# Mutating an antibody Fv against a BolA regulator

The target is a bacterial BolA family transcriptional regulator: MYREPRGSVTRAGVNPEEMQKRIETAIPGASARVEGADRHFSAVVVAPAFEGRTRVEQHQMIYALFREEMASEEVHALALRTCTPAEREKETQNVAGHP

The starting Fv, numbered sequentially along each chain, is: VH: DVQLQESGPSLVKPSQTLSLTCSVTGDSITNHGYSWIRKFPGNRLEYMGFVFANGDIYYNPSLKSRISITRDTSKNQYYLDLNSVTTEDTATYYCANLSGQYWGQGTLVTVSA VL: DIVLTQSPATLSVTPGNSVSLSCRASQSIGSDVHWYQQKSHESPRLLIKYADTLESGIPSRFSGSGSGTDFTLSINSVETEDFGMYFCQQDTTAPLTFGGGTKLEIK

Structure prediction before any mutation:
Amino acid sequence: MYREPRGSVTRAGVNPEEMQKRIETAIPGASARVEGADRHFSAVVVAPAFEGRTRVEQHQMIYALFREEMASEEVHALALRTCTPAEREKETQNVAGHP
Amino acid sequence: DVQLQESGPSLVKPSQTLSLTCSVTGDSITNHGYSWIRKFPGNRLEYMGFVFANGDIYYNPSLKSRISITRDTSKNQYYLDLNSVTTEDTATYYCANLSGQYWGQGTLVTVSA
Amino acid sequence: DIVLTQSPATLSVTPGNSVSLSCRASQSIGSDVHWYQQKSHESPRLLIKYADTLESGIPSRFSGSGSGTDFTLSINSVETEDFGMYFCQQDTTAPLTFGGGTKLEIK
């Protein structure tokens, strides 16, 4: 069987779409946006599960989902930005001056 | 309410291993991250390392060759071992949850011959 | 490691006056700074999380501000119970680090 993998330059299960699905499945209420290619990815993740947790804890919750792929170098870099829904709403309010 | 308490010796001889226990009540140590922090004479604070809710551990690179953090989830306790201590390890040792909302009372450990 | 530089090292104030304590990071840390108070013979007490969010149970005379590399803890109308050490701490990157502290003392 020959087929072109989805995500063209990445293996099945290591592409932005599948990474987003893994995050959203594993972290209750999470909304994730993943971008990247060539083993270099970034993600913005908003989740109520981050409430009461430090940034290093929030990031570790996500890195733990990709431990195997990070060890195999299928994920070489994963830059994270994490926040709670309340922090996300505060950012929206801080975009003042956009009528 | 979450409460943390350090226990262990107050005096350790150079070259020995400093061993401390943190007992946690009011929360399971599998729900949040927990840390060991020390305060040196002169008011300098240092994170030594922490254990995440899932059991993954982070060690401060400055201590990596000498430090061990472990936990026993059935006792709701986590532990610090610091090997090969010198007088420079004299400090007040705290356990705390990683967010810093809850701290133990601290225990002064003196390293002296 | 991210270095947090606190200034001044010591700040003398008469109760009733207002003060500001500075914390500067060696690189941008967004808003990932927390502030602690530590009085003699006590454990640290969390005051402010994420630059400007007051911890539950902390008096409203405490406030925080800043982003990027420059952060401020403000105390409006200092009370005698406020004297002690104040530390900032960053939560962007491990190892987590504290500033060197500011001692707030009675003038």
């Amino acid at each position: 069987m020959y087929r072109e993998p989805r995500g063209s330059v990445t293996r099945a299960g290591v592409n932005p779409e599948e990474m987003q699905k893994r995050i959203e499945t594993a972290i209750p209420g999470a909304s994730a946006r993943v971008e990247g290619a060539d083993r270099h990815f970034s993600a913005v993740v908003v989740a109520p599960a981050f409430e009461g947790r430090t940034r290093v804890e929030q990031h570790q919750m996500i890195y733990a989902l990709f431990r195997e792929e990070m060890a195999s170098e299928e994920v070489h870099a994963l830059a994270l930005r994490t926040c709670t829904p309340a922090e996300r709403e505060k950012e929206t309010q801080n975009v003042a001056g956009h009528p | 309410d979450v409460q943390l308490q350090e226990s262990g010796p107050s005096l350790v001889k150079p070259s020995q291993t400093l061993s401390l226990t943190c007992s946690v009540t009011g929360d399971s140590i599998t729900n949040h991250g927990y840390s060991w922090i020390r305060k040196f004479p002169g008011n300098r604070l240092e994170y030594m390392g922490f254990v995440f809710a899932n059991g993954d551990i982070y060690y401060n690179p400055s201590l990596k060759s000498r430090i061990s953090i472990t936990r026993d989830t059935s006792k709701n306790q986590y532990y610090l071992d610091l090997n090969s201590v010198t007088t420079e390890d004299t400090a007040t040792y705290y356990c705390a949850n990683l967010s810093g909302q809850y701290w133990g009372q601290g225990t002064l450990v003196t390293v002296s011959a | 490691d991210i270095v947090l530089t606190q200034s001044p090292a010591t700040l003398s104030v008469t109760p009733g006056n207002s003060v500001s304590l500075s914390c500067r990071a060696s690189q941008s840390i967004g808003s990932d700074v927390h502030w602690y108070q530590q009085k003699s013979h006590e454990s640290p007490r969390l005051l402010i999380k994420y630059a400007d969010t007051l911890e539950s149970g902390i008096p409203s005379r405490f406030s925080g501000s800043g982003s990027g590399t420059d952060f401020t803890l403000s105390i409006n109308s200092v009370e005698t119970e406020d004297f002690g050490m104040y530390f900032c701490q960053q939560d962007t990157t491990a190892p987590l680090t504290f500033g060197g502290g500011t001692k707030l003392e009675i003038k």

Every structure and binding outcome here comes from prediction, not from measurement.

## The heavy-chain loops and the light-chain aspartates

Step 1. Heavy-chain Gly33 hydrogen-bonds through its backbone to target Glu57, heavy-chain Phe52 rests against target Val56, Glu57 and Gln60, and light-chain Asp32 forms a salt bridge with target Arg55. Is the interaction likely to be reinforced by heavy-chain p.Gly33Ile/p.Phe52Gln with light-chain p.Asp32Ser?

Prediction: No, it is likely undermined severely, and no reliable pose emerges. Crowding, the lost ring and the lost charge could each contribute. The parent sequence, meaning the best design so far, remains the starting Fv; only improvements are carried forward.

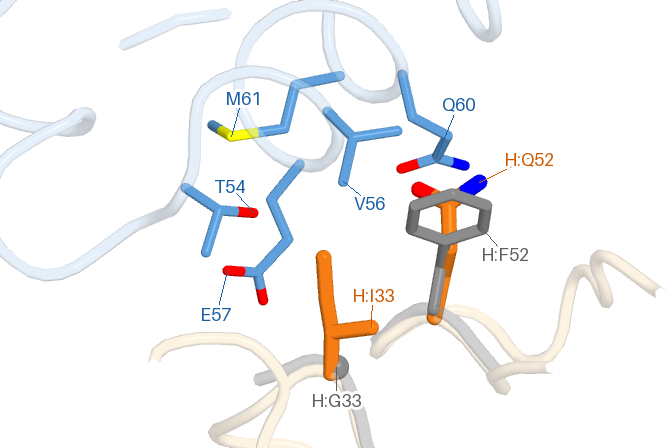
Heavy-chain p.Gly33Ile/p.Phe52Gln overlaid on the parent pose near target Val56, Glu57 and Gln60, with old side chains gray, new ones orange and target residues blue. The close-ups each come from a single predicted structure, whose polar contacts are dashed; the text counts only contacts that most of the models share.

Step 2. Heavy-chain Asn54 hydrogen-bonds to target Gln60. Light-chain Asp52 pairs with target Lys90, and light-chain Asp91 hydrogen-bonds to the backbone of target Arg55 and Val56. Consider heavy-chain p.Asn54Thr with light-chain p.Asp52Gln/p.Asp91Leu. Does it raise, lower, or preserve binding?

Prediction: It sharply lowers predicted binding, leaving the complex uncertain. One plausible cause is that a leucine side chain cannot accept hydrogen bonds from the target backbone.

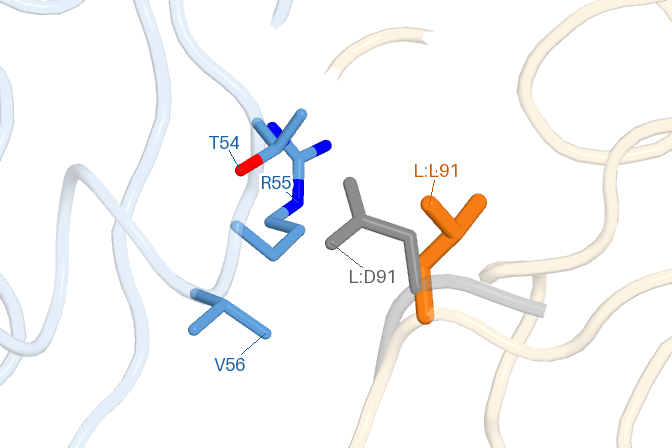
Light-chain p.Asp91Leu beside target Thr54, Arg55 and Val56.

Step 3. Heavy-chain Phe52 covers target Val56, Glu57 and Gln60, while heavy-chain Asp56 bonds to target Gln60 and Arg67. Can you tell whether heavy-chain p.Phe52Tyr/p.Asp56Ala damages the interface?

Prediction: Yes, binding likely suffers greatly. Tyrosine keeps target Glu57 and Gln60 but loses Val56, and alanine only grazes Gln60. Heavy-chain Asn54 also loses its hydrogen bond, suggesting that these polar contacts support one another.

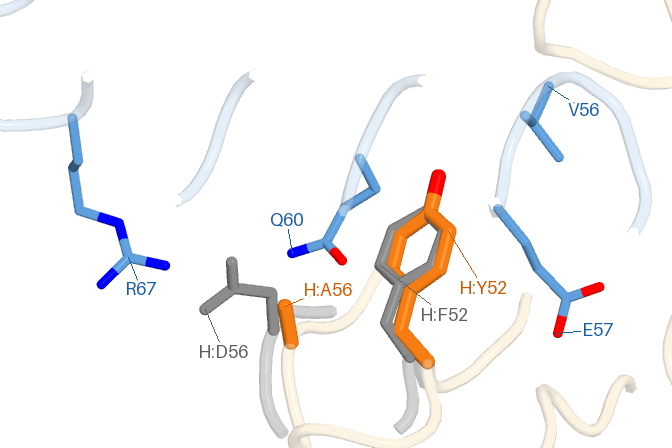
Heavy-chain p.Phe52Tyr/p.Asp56Ala with target Val56, Glu57, Gln60 and Arg67.

Step 4. Heavy-chain Gly33 bonds to target Glu57, and heavy-chain Asp56 to target Gln60 and Arg67. If heavy-chain p.Gly33Thr/p.Asp56Phe were made, would binding suffer?

Prediction: Yes, modelled binding suffers badly. Threonine adds packing and a hydrogen bond to target Glu57, and phenylalanine lies against target Arg67. However, the salt bridge and both hydrogen bonds to target Gln60 disappear, probably outweighing those gains.

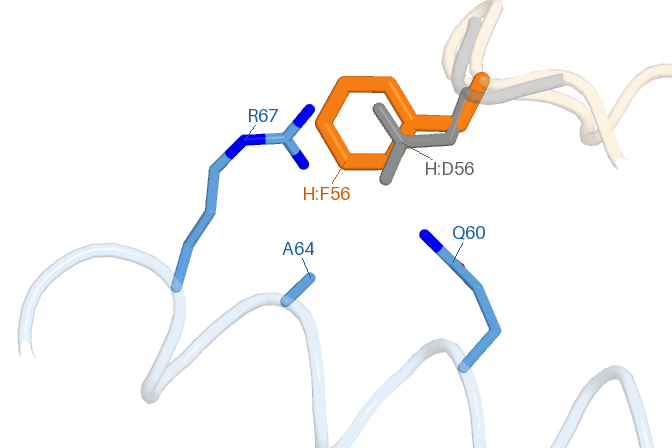
Heavy-chain p.Asp56Phe near target Gln60, Ala64 and Arg67.

Step 5. Light-chain Asp52 pairs with target Lys90, and light-chain Asp91 holds the backbone of target Arg55 and Val56. How would light-chain p.Asp52Tyr/p.Asp91Arg change engagement with the target?

Prediction: It greatly weakens computed engagement. Tyrosine finds no lasting partner, and the Fv docks differently, with arginine bonding to the backbone of target Gly36 and Asp38. A positive charge probably fits poorly beside target Arg55.

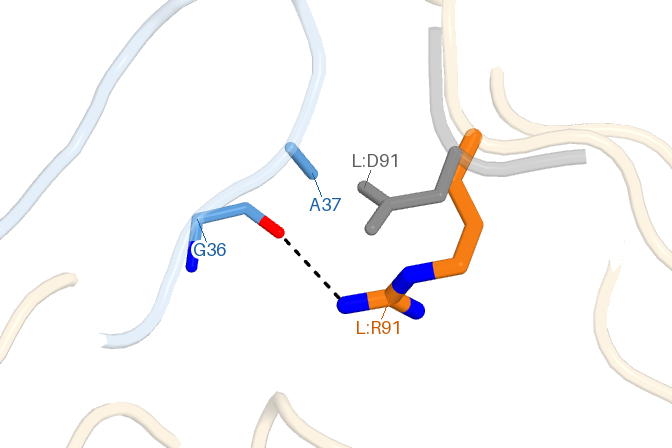
Light-chain p.Asp91Arg near target Gly36 and Ala37, with the parent overlaid on the new pose.

## Around target Val56 and Glu57

Step 6. Heavy-chain Gly33 bonds to target Glu57, and heavy-chain Ser99 brushes target Gly52 and Thr54. Is the interaction likely to be reinforced by heavy-chain p.Gly33Asp/p.Ser99Asp?

Prediction: No, it is likely undermined severely. Neither aspartate keeps a contact, and the heavy chain shifts from target Arg53 and Glu57 toward Tyr63, Glu73 and Ala77. Repulsion from target Glu57 may drive the move.

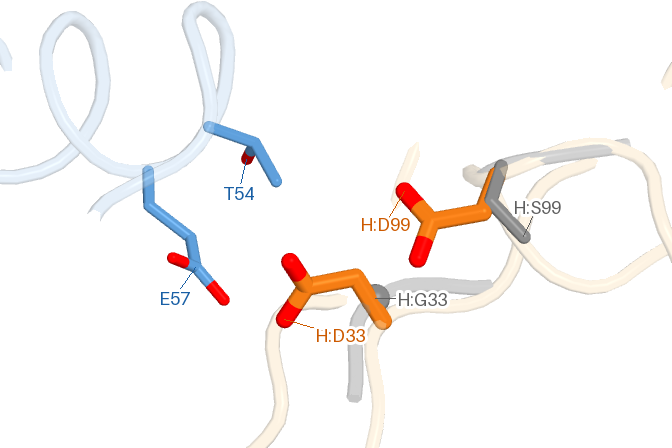
Heavy-chain p.Gly33Asp/p.Ser99Asp with target Thr54 and Glu57, the parent overlaid on the new pose.

Step 7. Heavy-chain Phe50 and Leu98 both contact target Val56, the leucine also meeting Glu57, while heavy-chain Ser99 skims target Gly52 and Thr54. Consider heavy-chain p.Phe50Thr/p.Leu98Phe/p.Ser99Asp. Does it raise, lower, or preserve binding?

Prediction: It lowers expected binding steeply, and the Fv cannot be placed reliably. Shrinking one hydrophobic side chain while enlarging another may spoil the fit, though the added charge could also matter.

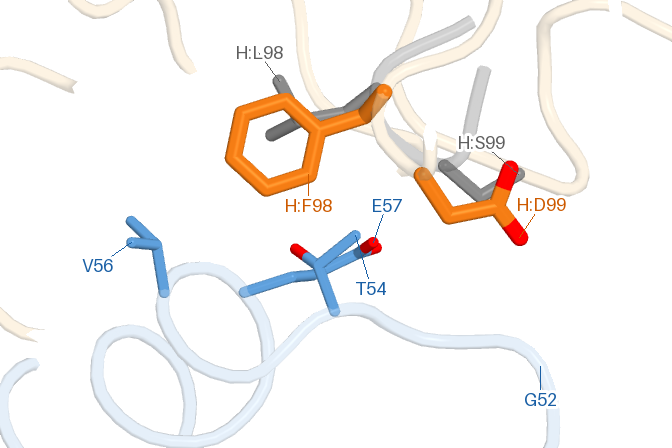
Heavy-chain p.Leu98Phe/p.Ser99Asp near target Gly52, Thr54, Val56 and Glu57.

Step 8. Heavy-chain Phe52 lies across target Val56, Glu57 and Gln60, and heavy-chain Asp56 links target Gln60 and Arg67. Can you tell whether heavy-chain p.Phe52Lys/p.Asp56Tyr damages the interface?

Prediction: Yes, binding likely suffers heavily, with no dependable pose. Giving up both a flat packing surface and a salt bridge is a reasonable explanation.

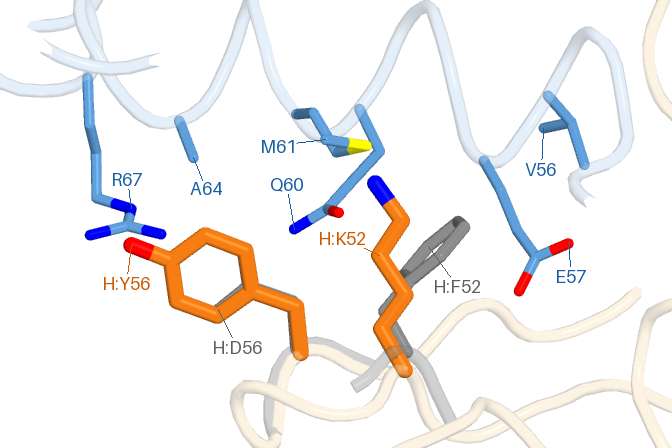
Heavy-chain p.Phe52Lys/p.Asp56Tyr overlaid on the parent pose near target Val56, Glu57, Gln60 and Arg67.

Step 9. Heavy-chain Phe50 and Phe52 share target Val56, and the latter extends to Glu57 and Gln60. If heavy-chain p.Phe50His/p.Phe52Lys were made, would binding suffer?

Prediction: Yes, predicted binding suffers greatly, and no convincing complex forms. Lysine might seem a partner for target Glu57, but this patch appears to favor an aromatic face.

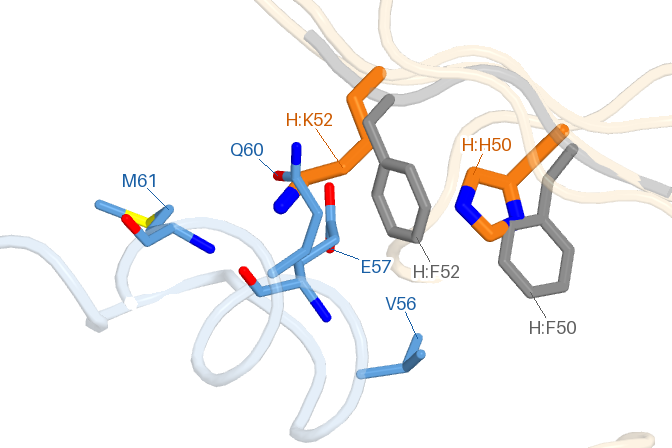
Heavy-chain p.Phe50His/p.Phe52Lys overlaid on the parent pose near target Val56, Glu57, Gln60 and Met61.

Step 10. Heavy-chain Phe50 touches target Val56, while light-chain Asp91 sits against target Thr54 and bonds to the backbone of Arg55 and Val56. How would heavy-chain p.Phe50Tyr with light-chain p.Asp91Thr change engagement?

Prediction: It weakens modelled engagement drastically. Tyrosine makes no stable contact, and threonine only skims those three target residues. The lost backbone hydrogen bonds are a likely cause, although neither mutation is tested alone.

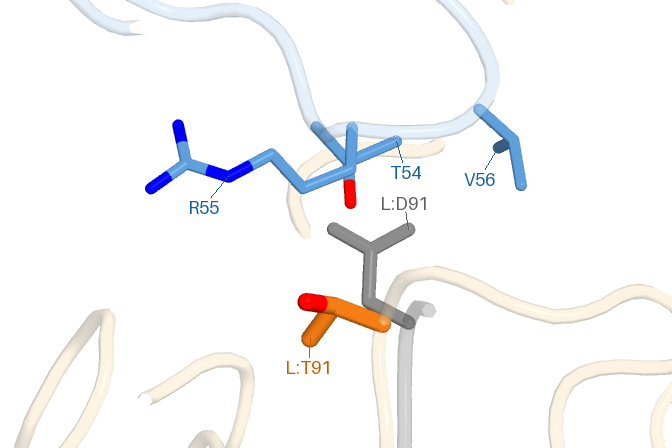
Light-chain p.Asp91Thr beside target Thr54, Arg55 and Val56.

## The polar contacts at target Gln60 and Arg67

Step 11. Heavy-chain Tyr34 has no lasting target contact, heavy-chain Asp56 bonds to target Gln60 and Arg67, and heavy-chain Ser99 grazes target Gly52 and Thr54. Is the interaction likely to be reinforced by heavy-chain p.Tyr34Trp/p.Asp56Glu/p.Ser99Asn?

Prediction: Yes, it is likely reinforced. Glutamate keeps both of aspartate's bonds, asparagine gains a hydrogen bond to the backbone of target Gly52, and tryptophan makes no stable contact. The new bond, the acid's longer reach or better packing within the Fv could each help. All three mutations enter the parent sequence.

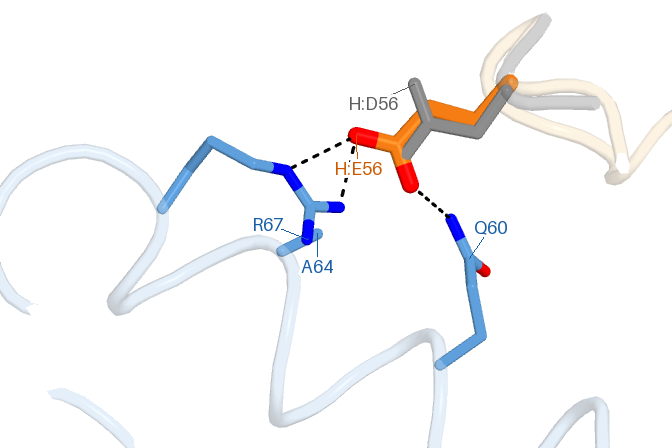
Heavy-chain p.Asp56Glu near target Gln60, Ala64 and Arg67.

Step 12. Heavy-chain Asn54 and Glu56 both hydrogen-bond to target Gln60, and the glutamate pairs with target Arg67. Consider heavy-chain p.Asn54Asp/p.Glu56Asp. Does it raise, lower, or preserve binding?

Prediction: It lowers predicted binding. Both aspartates bond to target Gln60 and form salt bridges with Arg67, so the contacts do not explain the decline. Two nearby acids may repel each other or cost more to strip of water.

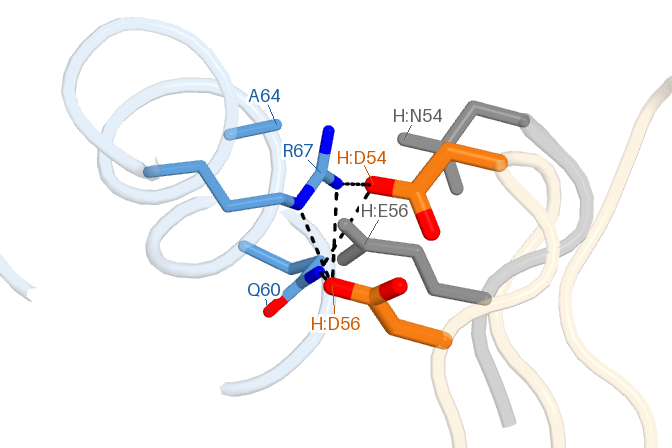
Heavy-chain p.Asn54Asp/p.Glu56Asp with target Gln60, Ala64 and Arg67.

## Both chains along target Gly52 to Glu57

Step 13. Heavy-chain Leu98 leans on target Glu57, light-chain Asp52 pairs with target Lys90, and light-chain Asp91 holds target Thr54 and Arg55. Can you tell whether heavy-chain p.Leu98Arg with light-chain p.Asp52Tyr/p.Asp91Glu damages the interface?

Prediction: Yes, binding likely suffers severely, and the pose is unresolved. Glutamate keeps the charge but may be too long, while the bulky arginine and the lost salt bridge are also possible causes.

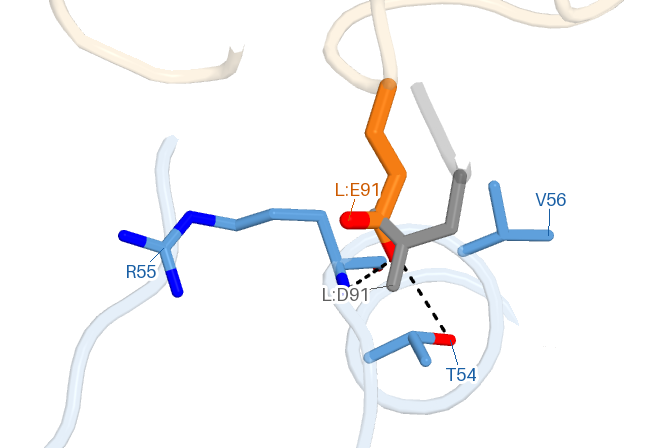
Light-chain p.Asp91Glu beside target Thr54, Arg55 and Val56.

Step 14. Heavy-chain Gly33 bonds through its backbone to target Glu57, and light-chain Thr53 just reaches target Lys90. If heavy-chain p.Gly33Ala and light-chain p.Thr53Ser were made, would binding suffer?

Prediction: No, it is expected to hold about steady. Alanine trades the hydrogen bond for packing against target Glu57, and serine gives up only a marginal contact. A methyl group seems small enough to fit, but the parent sequence stays unchanged.

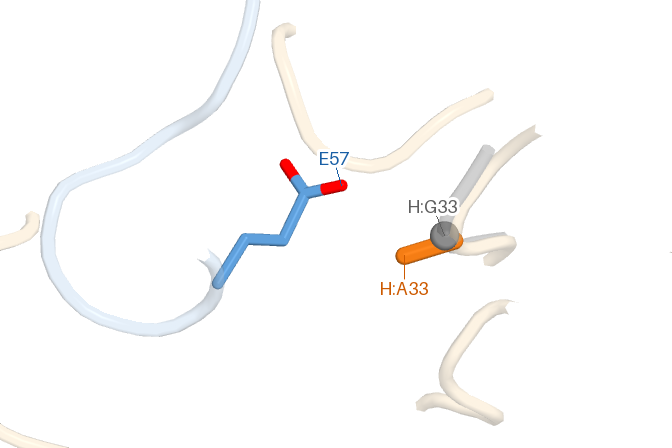
Heavy-chain p.Gly33Ala beside target Glu57.

Step 15. Heavy-chain Gly33 and Asn99 bond to target Glu57 and Gly52 respectively, and heavy-chain Phe52 covers target Val56, Glu57 and Gln60. How would heavy-chain p.Gly33Lys/p.Phe52Asn/p.Asn99Ser change engagement?

Prediction: It greatly weakens computed engagement, leaving no trustworthy pose. Lysine may not fit where glycine sits, and removing the ring and the bonding asparagine probably adds to the cost.

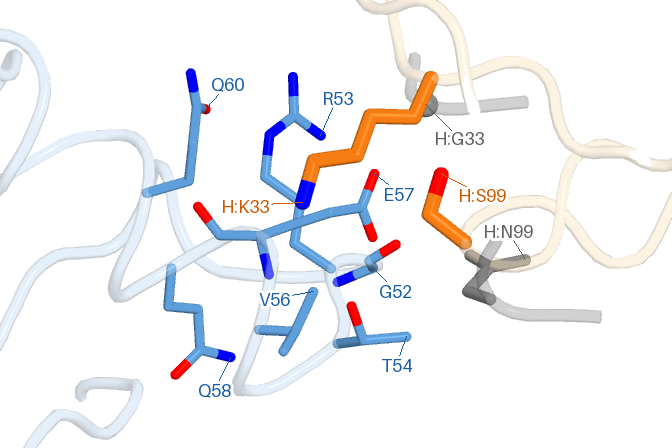
Heavy-chain p.Gly33Lys/p.Asn99Ser overlaid on the parent pose near target Gly52, Thr54 and Glu57.

Step 16. Light-chain Tyr50 rests on target Arg55 and bonds to the backbone of Arg53 and Arg55, while light-chain Asp52 pairs with target Lys90. Is the interaction likely to be reinforced by light-chain p.Tyr50Lys/p.Asp52Asn?

Prediction: No, it is likely undermined badly. Lysine forms a salt bridge with target Glu87 but sits close to the positive Arg55, and asparagine finds no partner. The pose shifts, costing heavy-chain contacts with target Val56 and Glu57. Repulsion and the lost pairing with target Lys90 may both contribute.

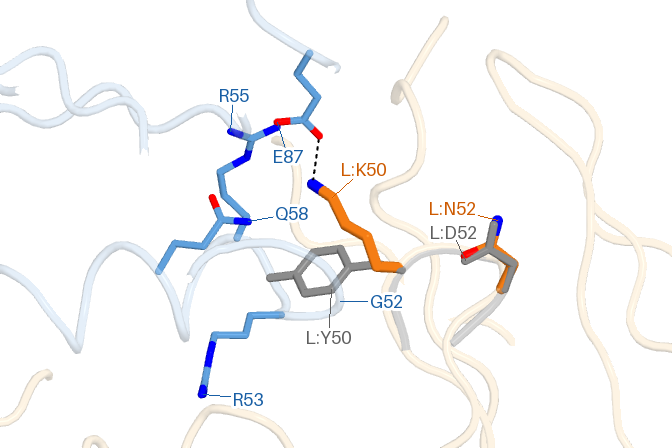
Light-chain p.Tyr50Lys/p.Asp52Asn near target Gly52, Arg55 and Glu87, with the parent overlaid on the new pose.

Step 17. Heavy-chain Phe50 touches target Val56, and heavy-chain Phe52 spans target Val56, Glu57 and Gln60. Consider heavy-chain p.Phe50Tyr/p.Phe52Trp. Does it raise, lower, or preserve binding?

Prediction: It lowers modelled binding. Tryptophan keeps all three partners, while tyrosine loses target Val56. The larger ring may fit less comfortably, but the contacts do not settle the cause.

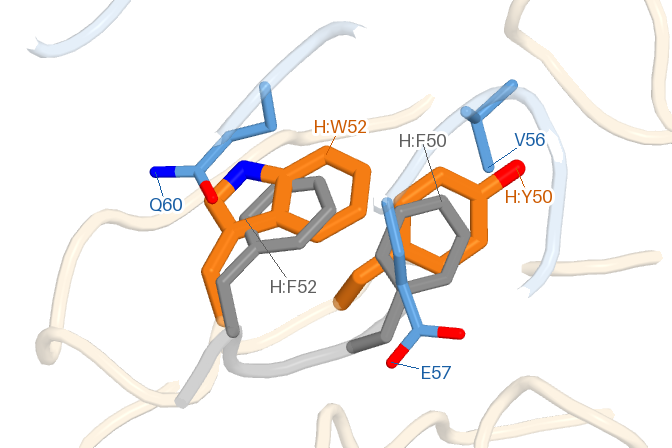
Heavy-chain p.Phe50Tyr/p.Phe52Trp with target Val56, Glu57 and Gln60.

Step 18. Heavy-chain Phe50 touches target Val56, while light-chain Tyr50 lies on target Arg55 and bonds to the backbone of Arg53 and Arg55. Can you tell whether heavy-chain p.Phe50Tyr with light-chain p.Tyr50Trp damages the interface?

Prediction: No, it likely benefits binding, and both mutations enter the parent sequence. Tryptophan gives up the hydrogen bonds but covers target Thr54 and Arg55, while the new tyrosine has no lasting contact. Light-chain Asp91 loses its packing against target Arg55 and gains a backbone-to-backbone bond with Val56. A broad indole suits arginine and may explain the gain, though it is not tested alone. The result also suggests that heavy-chain p.Phe50Tyr does not by itself explain steps 10 and 17.

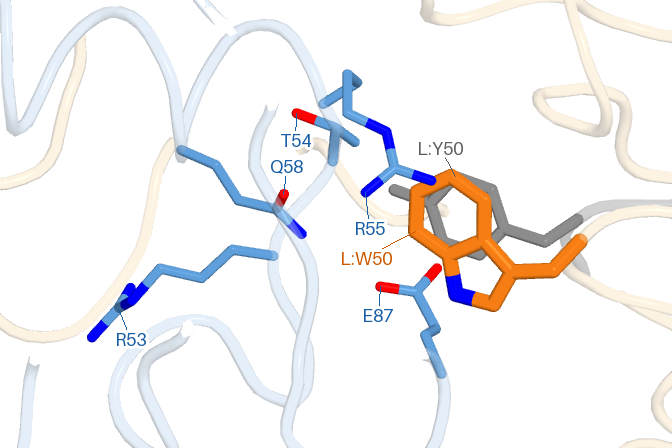
Light-chain p.Tyr50Trp near target Arg53, Thr54, Arg55, Gln58 and Glu87.

## The whole interface

The best predicted design carries heavy-chain p.Tyr34Trp/p.Phe50Tyr/p.Asp56Glu/p.Ser99Asn and light-chain p.Tyr50Trp, and its interface is modelled with confidence.

Its sequence is: VH: DVQLQESGPSLVKPSQTLSLTCSVTGDSITNHGWSWIRKFPGNRLEYMGYVFANGEIYYNPSLKSRISITRDTSKNQYYLDLNSVTTEDTATYYCANLNGQYWGQGTLVTVSA VL: DIVLTQSPATLSVTPGNSVSLSCRASQSIGSDVHWYQQKSHESPRLLIKWADTLESGIPSRFSGSGSGTDFTLSINSVETEDFGMYFCQQDTTAPLTFGGGTKLEIK

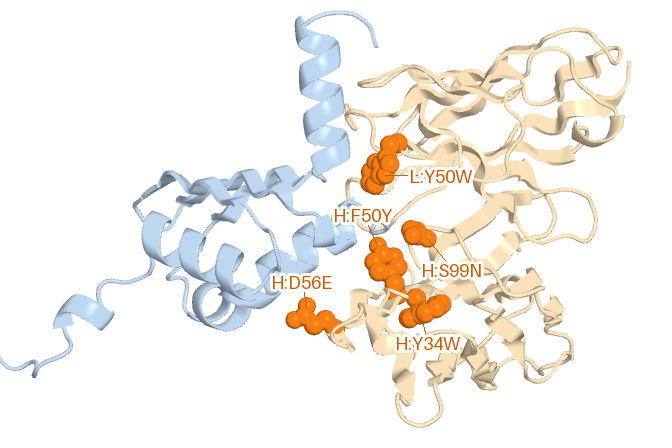
The final complex, with the target pale blue, the binder pale orange and side chains that differ from the start as orange spheres.

The predictions favor acids opposite the target's basic residues: light-chain Asp32 at target Arg55, light-chain Asp52 at target Lys90, and heavy-chain Glu56 at target Arg67. That glutamate shares target Gln60 with a neutral amide, heavy-chain Asn54. Light-chain Asp91 holds the backbone of target Arg55 and Val56, and every variant replacing it fares far worse, though always alongside other mutations.

For packing, they favor heavy-chain Phe52 over target Glu57 and Gln60, light-chain Trp50 over target Thr54 and Arg55, heavy-chain Leu98 against target Thr54 and Glu57, and light-chain Leu96 against target Val56. Heavy-chain position 33 does best as glycine or alanine, and heavy-chain Asn99 offers a neutral hydrogen-bonding partner to target Gly52.

They disfavor combinations that put positive charge beside target Arg55, add bulk or charge at heavy-chain position 33, remove the ring at heavy-chain position 52, or leave heavy-chain positions 54 and 56 with either two acids or none. Because every step changes several residues, each of these preferences remains an inference.